The binder covers a patch on the RWD domain-containing protein from Pleosporales where several helices and loops meet. One end is rich in acidic side chains. The middle offers an exposed tyrosine flanked by prolines, and the far end is a greasy hollow closed by a short strip of loop. Every structure and every verdict below comes from a model's prediction, and nothing has been measured in a lab.

Target sequence: MAEDHPSRLDNEIELLIAIYPDQATYLSKGRELKFTQEHATLQLRIPDTYPEYGFPDVLGATDAAKNDIRTQTKKAVQALSLPEGEEALDAIISAFQQVVSERLETSSVTSARSAKSARSTDVGQRQSSGVKKTVIIWLHHLLNTNKRKLCLSPAFAGITKPGYPGVLIYSGPAAAVDAHVSELKAQNWAAFQVRFEEEVEWMFAHGDGVREVESMADVVKLLEANGQHQGKRRKSEGTKAALNTEGPTRGEKQKEEFLKAVGIK

Starting binder, 77 residues: DKMFEEMLKQLRRYINNLARLRRIFYRLKNAGKLTEKAEEVAIRQYKQTLRLAKMLLADMKFYAEIKFKRRRRRRRR

Predicted complex (target, then binder):
């Protein structure tokens, strides 16, 4: 449902709801914000380009006596001279409140009310085929808490790096890895690219299970800390400037594949 | 370099978001609208964005160290 990270509008709405609990309601489907205070109401339409540019439009405004105050509210908002490209909803609500306050005389009408709702779900698994596979997946970003948890859920070995960009490394039974990749692809991603996929097993110092790290440098540290010395290879034959290739270890080869997958090399 | 340029654009977005979050926070505070819950949300949003910016910056430094070593090192002669 949610994107990989909250948008500027999402953050603005969350803050408004914290300021005005039970008074501010956002309907994401129509991009409408409804605000109610003591029987006065405000309805705003939020254009797709807001807050980057454009302004919310006042669809309706009524005071507590049910008078139409849309024109007065639009004038009050216009008088604020709000800069384009910045969050404006709190200021618009304040202008509406000012218009209502200038017309208000009576009444303290109290009202009590509230409402609540719903929830989400989990995923299943597949079997393995005995062949081992390693994949490296590049994600435009990986920020959503539920998506991060899903990326950490496999029992086979892996490394995740959330943030921008996001990176996933998985190694284990090919059928299980494929099933997990398919499950991930069913989510909404800005970009999801398998940039390394070979029938080879990578083993990590942490063993089975997926470990989350916060940086590409930490991914490299985990790959280098593999600790395995598989038969040293030496290779040079003379000392030319290409001393860059003397007998890489398993961790050094895995580091190079990671760097290629993320576009550094 | 296309990947580094995209990282830089994203870092700029985070920095700009931090500035806007600060402006909104103080606008609400000066208007007397910063309830305890609203303050908690605003601080969390700021800290989360700051953390993401720091993570991205660390990766950009790593990327630059590997990809953009200029200064040809004099190879031995």
């Amino acid at each position: 449902m949610a994107e990989d990270h909250p948008s500027r509008l999402d953050n603005e709405i969350e803050l408004l709801i914290a300021i005005y609990p039970d008074q501010a309601t956002y309907l994401s489907k129509g991009r409408e914000l409804k605000f109610t205070q003591e029987h006065a109401t405000l309805q705003l339409r939020i254009p797709d380009t807001y807050p980057e540019y454009g302004f919310p439009d006042v669809l309706g405004a009524t005071d507590a006596a049910k008078n139409d105050i849309r024109t007065q509210t639009k004038k009050a908002v216009q008088a604020l001279s709000l800069p384009e490209g910045e969050e404006a909803l709190d200021a618009i609500i304040s202008a509406f409140q000012q218009v209502v306050s200038e017309r208000l005389e009576t009444s303290s009408v109290t009202s009590a009310r509230s409402a609540k709702s719903a929830r989400s779900t989990d995923v299943g698994q597949r079997q393995s085929s005995g062949v081992k596979k390693t994949v490296i997946i590049w994600l435009h970003h990986l920020l959503n808490t539920n998506k991060r948890k899903l990326c950490l859920s496999p029992a086979f070995a892996g490394i995740t790096k959330p943030g921008y960009p996001g990176v996933l490394i998985y190694s284990g039974p090919a059928a299980a890895v494929d099933a997990h990749v398919s499950e991930l692809k069913a989510q909404n991603w800005a970009a999801f690219q398998v940039r390394f996929e070979e029938e080879v097993e990578w083993m990590f110092a942490h063993g089975d299970g997926v470990r989350e790290v916060e940086s590409m440098a930490d991914v490299v540290k985990l790959l280098e800390a593999n600790g395995q010395h598989q038969g040293k290879r030496r290779k040079s034959e003379g000392t030319k400037a290409a001393l860059n290739t003397e007998g890489p270890t398993r961790g050094e080869k895995q580091k190079e594949e990671f760097l290629k997958a993320v576009g550094i090399k | 370099d296309k990947m580094f340029e995209e990282m830089l654009k994203q870092l700029r977005r985070y920095i700009n978001n931090l500035a806007r979050l600060r402006r909104i926070f103080y606008r609400l505070k000066n208007a007397g609208k910063l309830t305890e819950k609203a303050e908690e949300v605003a601080i969390r949003q700021y800290k989360q964005t700051l953390r993401l910016a720091k993570m991205l910056l660390a990766d950009m430094k790593f990327y630059a160290e590997i990809k953009f070593k200029r200064r040809r090192r004099r190879r031995r002669r």

On the target, the acidic end includes E14, E86, E87 and D90, the middle centers on Y164 and P165, and the hollow is lined by M216, A217, V220, L259 and I264. The binder lays two helices across all this. In the starting model, helix 1 runs from M3 near the target's P165 to L28 near its D90. Helix 2 runs back from K37 near A18 to K67 near I264. This starting binder is the first parent sequence, and a mutant replaces it only if its predicted binding is better.

## Mutant 1: Q45S

Q: Real talk, is Q45S bad news for binding?

A: Yes, predicted binding suffers, so the parent sequence stays. Q45 sits on helix 2, where its side chain hydrogen-bonds to the target's E14 and to the backbone of N11. S45 holds no steady contact with the target. Serine is polar too, but much shorter, so the likely reason is that it can't reach the same partners.

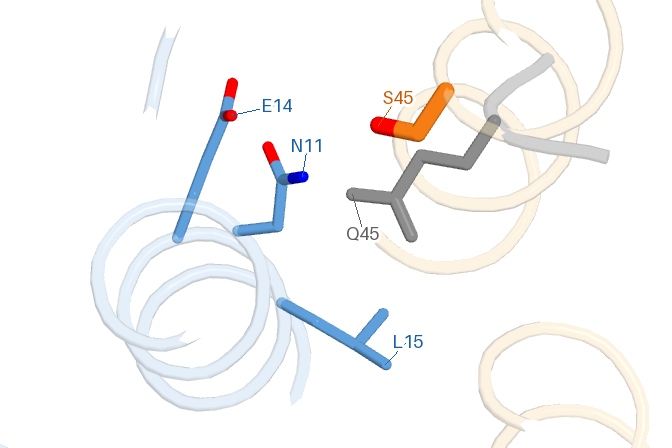
Close-up of Q45S, with the target's N11, E14 and L15. Each close-up shows one of several predicted models, with close polar atoms joined by dashes; the text follows the consensus of the predictions, so the two can differ.

## Mutant 2: L56M, K67R and R75W

Q: Is this binder improved by L56M, K67R and R75W together?

A: It appears not; predicted binding stays about the same, and the parent sequence is kept. All three positions are on helix 2. M56 packs against the target's Y164 just as L56 does, one greasy side chain standing in for another. K67 gives up a hydrogen bond to the backbone of I264 when it becomes arginine, with no visible penalty for the trio. Position 75 has no steady contact before or after.

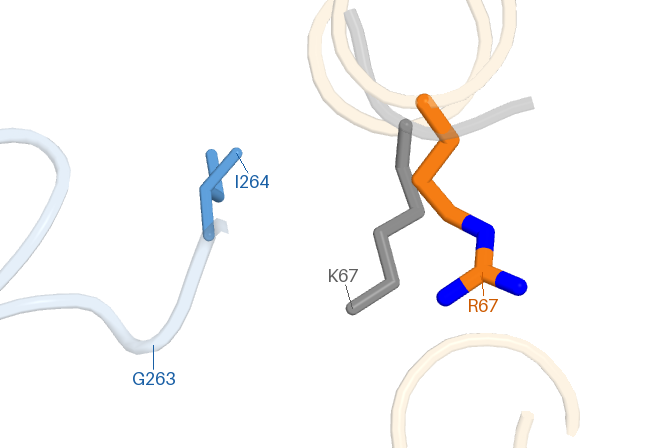
Close-up of K67R, with the target's G263 and I264.

## Mutant 3: A38K, R44H and K67A

Q: Assuming the mutant with A38K, R44H and K67A were built, would it beat the parent sequence at binding the target?

A: Probably not; the two are predicted to be about even, so nothing carries forward. On helix 2, A38 rests on the target's A18 and I19, while K38 forms salt bridges with E12, E87 and D90. Against that, H44 loses R44's salt bridge with E14, A67 loses the hydrogen bond to I264's backbone, and R20 on helix 1 loses its salt bridge with E87 as the binder shifts. Gains and losses may roughly cancel, though the mutations aren't tested separately.

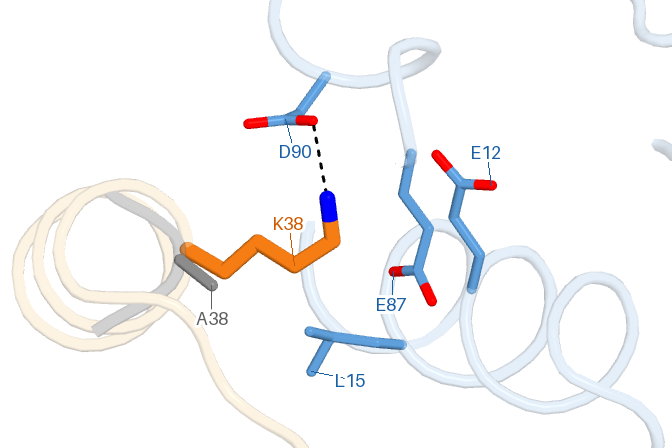
Close-up of A38K, the old binder laid onto the new pose, with the target's E12, L15, E87 and D90.

## Mutant 4: V41R and Y63N

Q: Real talk, is the pair V41R and Y63N bad news for binding?

A: No, good news: predicted binding rises, and both mutations join the parent sequence. On helix 2, V41 packs on the target's E14, L15 and A18. R41 turns to I19 and D90 instead, with a salt bridge to D90 and hydrogen bonds to Y20 and S94. A positive charge suits this acidic end, which probably helps. N63 still packs on I264, as Y63 does. The pose also shifts, so the gain belongs to the pair rather than to either mutation alone.

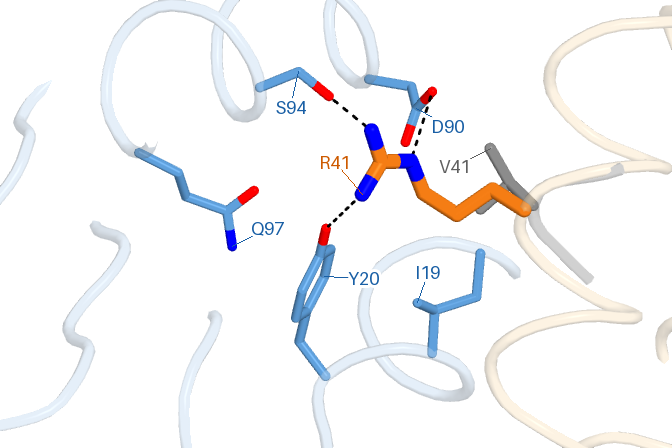
Close-up of V41R, the old binder laid onto the new pose, with the target's I19, Y20, D90, S94 and Q97.

## Mutant 5: L56W

Q: Is this binder improved by L56W?

A: It appears not; predicted binding worsens, and L56 stays. This helix 2 residue packs on the target's Y164, and so does W56, so the contacts don't explain the drop. Tryptophan is much bulkier than leucine, and one possibility is that it fits less comfortably here. Methionine, closer to leucine in size, costs nothing visible in the earlier trio.

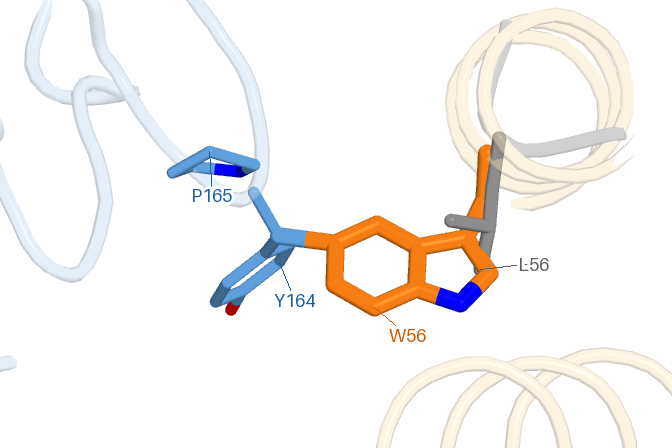
Close-up of L56W, with the target's Y164 and P165.

## Mutant 6: R51N

Q: Assuming the R51N mutant were built, would it beat the parent sequence at binding the target?

A: Probably not; it is predicted to fall short, so R51 stays. R51 lies midway along helix 2 and forms a salt bridge with the target's E214. Asparagine is shorter and uncharged, and N51 makes no steady contact with the target. As this is the only mutation, losing that charge pair is the likely cause.

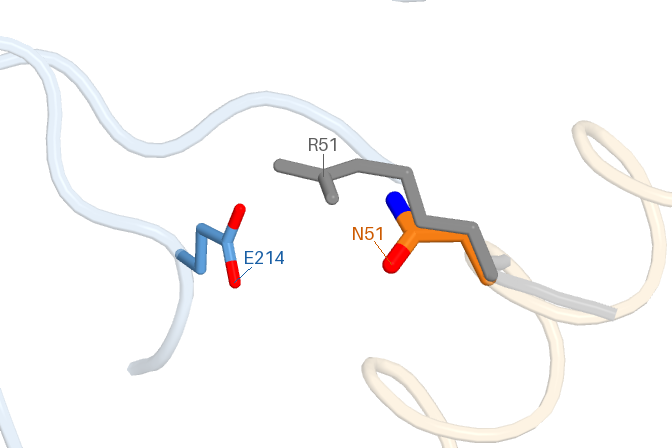
Close-up of R51N, with the target's E214.

## Mutant 7: M3L, R51K and R77G

Q: Real talk, is the trio M3L, R51K and R77G bad news for binding?

A: No, good news: predicted binding rises, and all three mutations carry forward. Near the start of helix 1, M3 packs on the target's G263, and L3 touches both G263 and I264. On helix 2, K51 keeps the salt bridge with E214, since lysine carries the same charge as arginine. R77, at the tail, has no steady contact, and neither does G77. The extra greasy contact at position 3 may help, but the trio can't show which mutation matters.

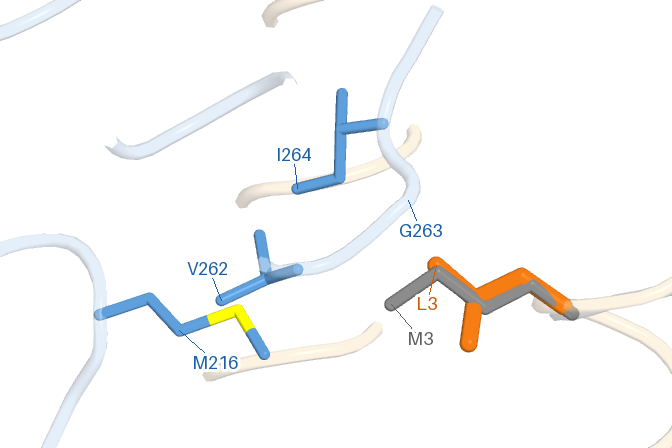
Close-up of M3L, with the target's M216, V262, G263 and I264.

## Mutant 8: E6F

Q: Is this binder improved by E6F?

A: It appears so; predicted binding gets better, and F6 joins the parent sequence. E6, on helix 1, hardly meets the target's Y164. F6 packs on W138, H140, Y164 and P165, and its neighbors L3 and M7 both pick up contact with P165. The mutation stands alone, so the gain is its own. An aromatic, uncharged side chain probably suits this largely aromatic patch better than a charged glutamate.

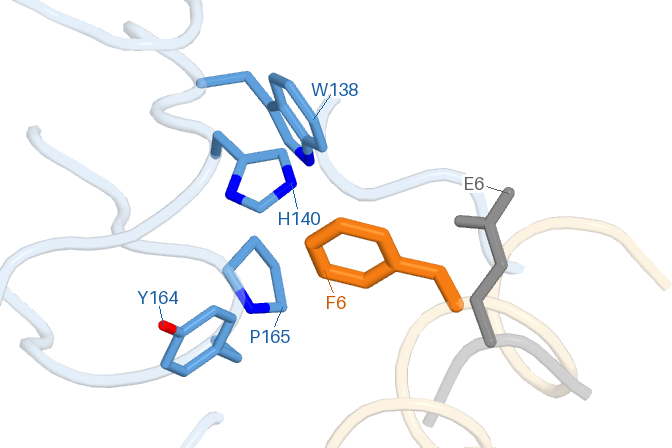
Close-up of E6F, with the target's W138, H140, Y164 and P165.

## Mutant 9: L56P and F62Y

Q: Assuming the mutant with L56P and F62Y were built, would it beat the parent sequence at binding the target?

A: Probably not; it is predicted to fall far short, and both mutations are dropped. P56 loses L56's contact with the target's Y164. Further along helix 2, F62 fills the hollow formed by M216, A217, V220, L259 and I264, while Y62 no longer touches M216 or L259. K51, L52 and M55 lose contacts as well. Proline tends to disrupt helices, which could explain the spread of the damage, but the pair doesn't separate its effect from that of F62Y.

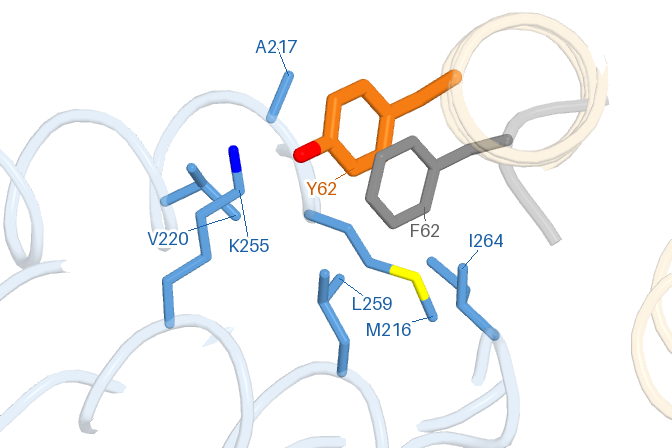
Close-up of F62Y, with the target's M216, A217, V220, K255, L259 and I264.

## Mutant 10: R41I

Q: Real talk, is R41I bad news for binding?

A: Yes, predicted binding suffers, so R41 stays. In the parent sequence, this helix 2 arginine has a salt bridge with the target's D90 and a hydrogen bond to Y20. I41 packs on E14 and L15 instead. The binder shifts, L3 loses G263, and R13 ends up near R8, a like charge on the target. Isoleucine can't pair with D90, and that loss is the likeliest reason.

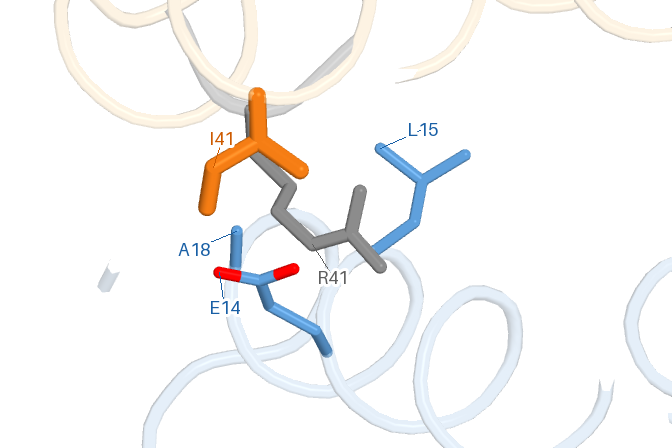
Close-up of R41I, the old binder laid onto the new pose, with the target's E14, L15 and A18.

## Mutant 11: L3Q, F6E and R41V

Q: Is this binder improved by L3Q, F6E and R41V together?

A: It appears not; predicted binding worsens, and the parent sequence is unchanged. On helix 1, Q3 swaps greasy contacts with the target's P165, G263 and I264 for a hydrogen bond to V262's backbone. E6 barely meets Y164, where F6 packs on four residues. On helix 2, V41 sits on E14, L15 and A18 and loses the salt bridge with D90. The drop fits the single mutants E6F and R41I, though the shares can't be divided here.

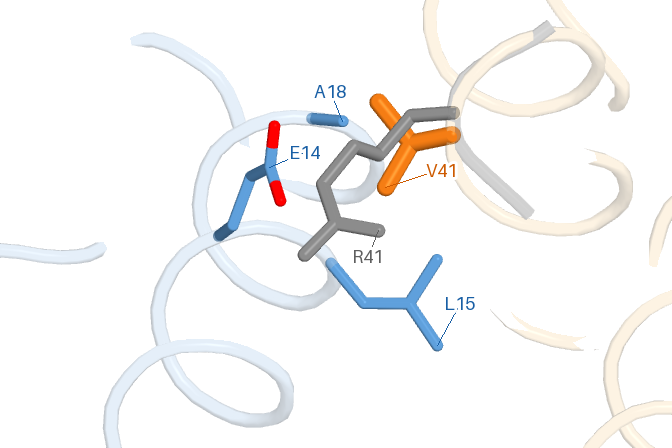
Close-up of R41V, the old binder laid onto the new pose, with the target's E14, L15 and A18.

## Mutant 12: R20F and N63M

Q: Assuming the mutant with R20F and N63M were built, would it beat the parent sequence at binding the target?

A: Probably not; it is predicted to fall far short, so both are dropped. R20, on helix 1, only grazes the target's I17 and A18, while F20 packs on A18. On helix 2, M63 keeps N63's contact with I264. So the mutated positions themselves look no poorer. The losses are elsewhere: L3 leaves I264, F6 leaves W138, and R41 no longer packs on D90. The contacts don't say which mutation is to blame.

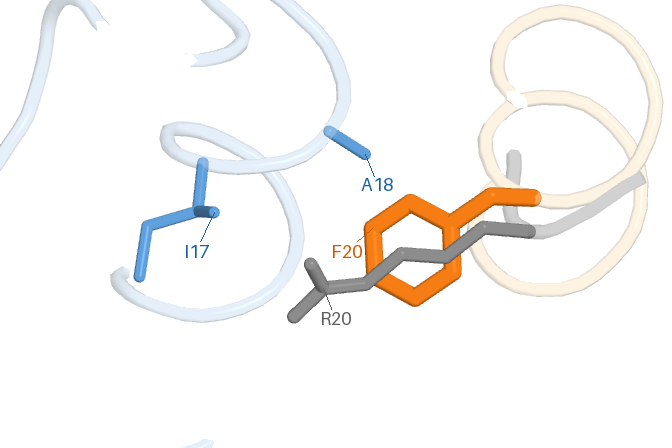
Close-up of R20F, with the target's I17 and A18.

## Mutant 13: R41K

Q: Real talk, is R41K bad news for binding?

A: No, it's neutral news: predicted binding stays about the same, and R41 is kept. K41 holds the salt bridge with the target's D90 and the hydrogen bond to Y20, still packs on I19, and adds packing on Y20. Both side chains are long and positively charged, which is probably why one replaces the other so easily.

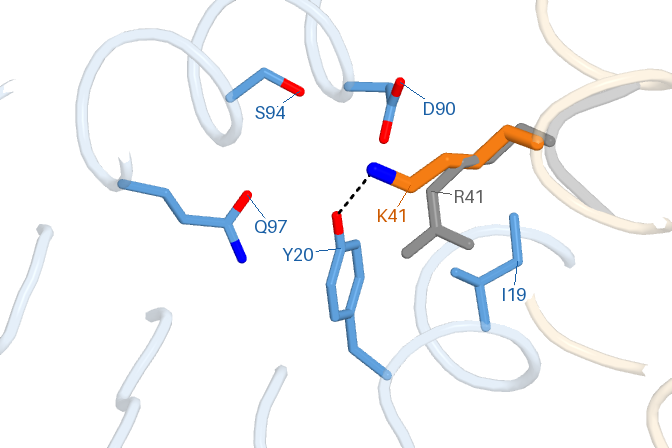
Close-up of R41K, with the target's I19, Y20, D90, S94 and Q97.

## Mutant 14: L3G, R41Q and R70Q

Q: Is this binder improved by L3G, R41Q and R70Q together?

A: It appears not; predicted binding gets far worse, and none of the three is kept. G3 has no side chain to pack on the target's P165 and I264. Q41 keeps the hydrogen bond to Y20 but loses the charge pair with D90. Near the end of helix 2, R70 has a salt bridge with E256 and a hydrogen bond to I264's backbone, and Q70 keeps neither. Two lost charge pairs and a lost greasy contact probably add up, in proportions this mutant can't reveal.

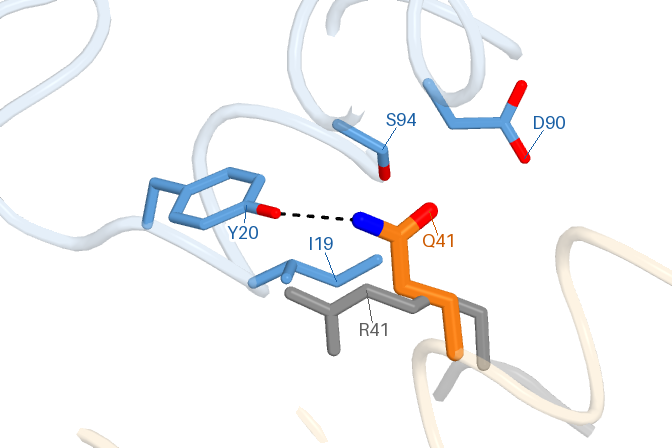
Close-up of R41Q, with the target's I19, Y20, D90 and S94.

## Mutant 15: L3F, F6Y and Q10Y

Q: Assuming the mutant with L3F, F6Y and Q10Y were built, would it beat the parent sequence at binding the target?

A: Probably not; it is predicted to fall short, and the parent sequence stands. All three mutations are on helix 1. F3 trades the target's P165, G263 and I264 for M216. Y6 gains a hydrogen bond to H140's backbone but no longer packs on W138 or P165. Y10 adds contacts with H140 while keeping Y164. The new hydrogen bonds evidently don't make up the difference in the model, perhaps because greasy packing is lost at positions 3 and 6.

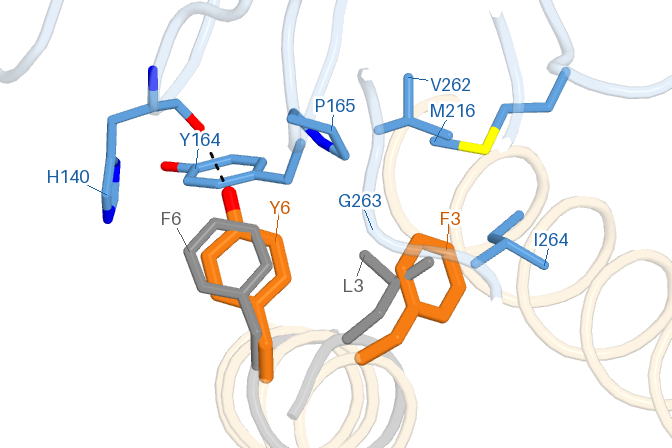
Close-up of F6Y and L3F, with the target's H140, Y164, P165, M216, V262, G263 and I264.

## Mutant 16: M55F

Q: Real talk, is M55F bad news for binding?

A: Yes, predicted binding suffers, so M55 stays. On helix 2, M55 packs on the target's P162 and E214. F55 keeps E214 but loses P162, and nearby K51 loses its salt bridge with E214. Phenylalanine is bulkier and more rigid than methionine, so it may crowd this spot.

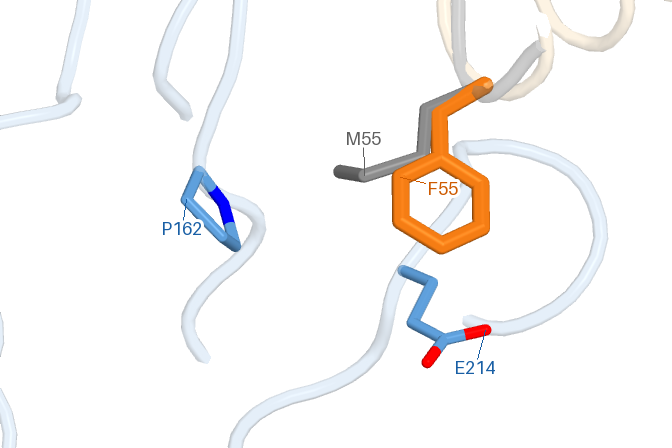
Close-up of M55F, with the target's P162 and E214.

## Mutant 17: R41L, M55V and F62V

Q: Is this binder improved by R41L, M55V and F62V together?

A: It appears not; predicted binding gets far worse, and the parent sequence is kept. All three are on helix 2, and the binder settles in a different pose. L41 packs on the target's E14 and has no charge for D90. V55 and V62 make only glancing contacts, and V62 loses the whole hollow that F62 fills. Valine is much smaller than phenylalanine, so weaker filling there may contribute, but the trio doesn't isolate it.

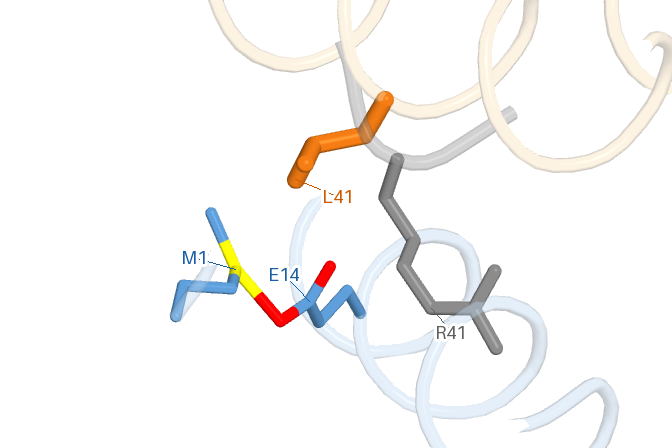
Close-up of R41L, the old binder laid onto the new pose, with the target's M1 and E14.

## Where the design ends up

The best design overall is the parent sequence that stands after E6F. It differs from the starting binder by M3L, E6F, V41R, R51K, Y63N and R77G, and its predicted binding is far better than the start's.

Final binder: DKLFEFMLKQLRRYINNLARLRRIFYRLKNAGKLTEKAEERAIRQYKQTLKLAKMLLADMKFNAEIKFKRRRRRRRG

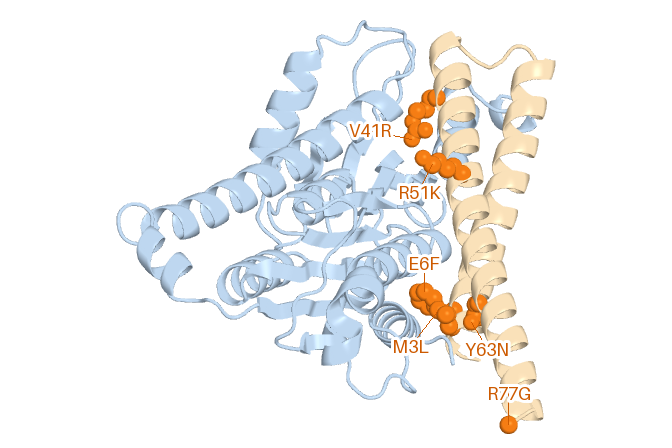
The whole final complex, with the target in pale blue, the binder in pale orange, and the side chains that differ from the start as orange spheres.

## What this target wants from a binder

At the acidic end, the predictions favor a long, positively charged side chain at binder position 41, facing the target's D90. Arginine and lysine come out even, isoleucine alone is worse, and valine, leucine and glutamine all appear in losing combinations. Position 51 follows a similar rule opposite E214: asparagine alone is worse, while lysine keeps the salt bridge within a winning trio.

Around Y164 and P165, the predictions favor a greasy aromatic at position 6. Phenylalanine beats glutamate on its own, while tyrosine is seen only in a losing trio. Position 56 seems to want a medium-sized greasy side chain. Leucine works and methionine looks tolerable, but tryptophan is worse, and proline belongs to a pair that does far worse. At position 55, methionine is favored over the bulkier phenylalanine.

At the hollow, F62 covers M216, A217, V220, L259 and I264, and both mutants that replace it do far worse, though always alongside other mutations. Leucine at position 3 is likewise the best seen, with glutamine, glycine and phenylalanine all in losing groups. R70, paired with E256, looks worth keeping on similarly shared evidence.

So the advice, as far as the predictions go, is to match the acidic residues with long positive side chains, to keep the Y164 patch and the hollow greasy, and to be wary of extra bulk at positions 55 and 56. A new contact is no guarantee either, since several mutants gain one and are still predicted to bind worse.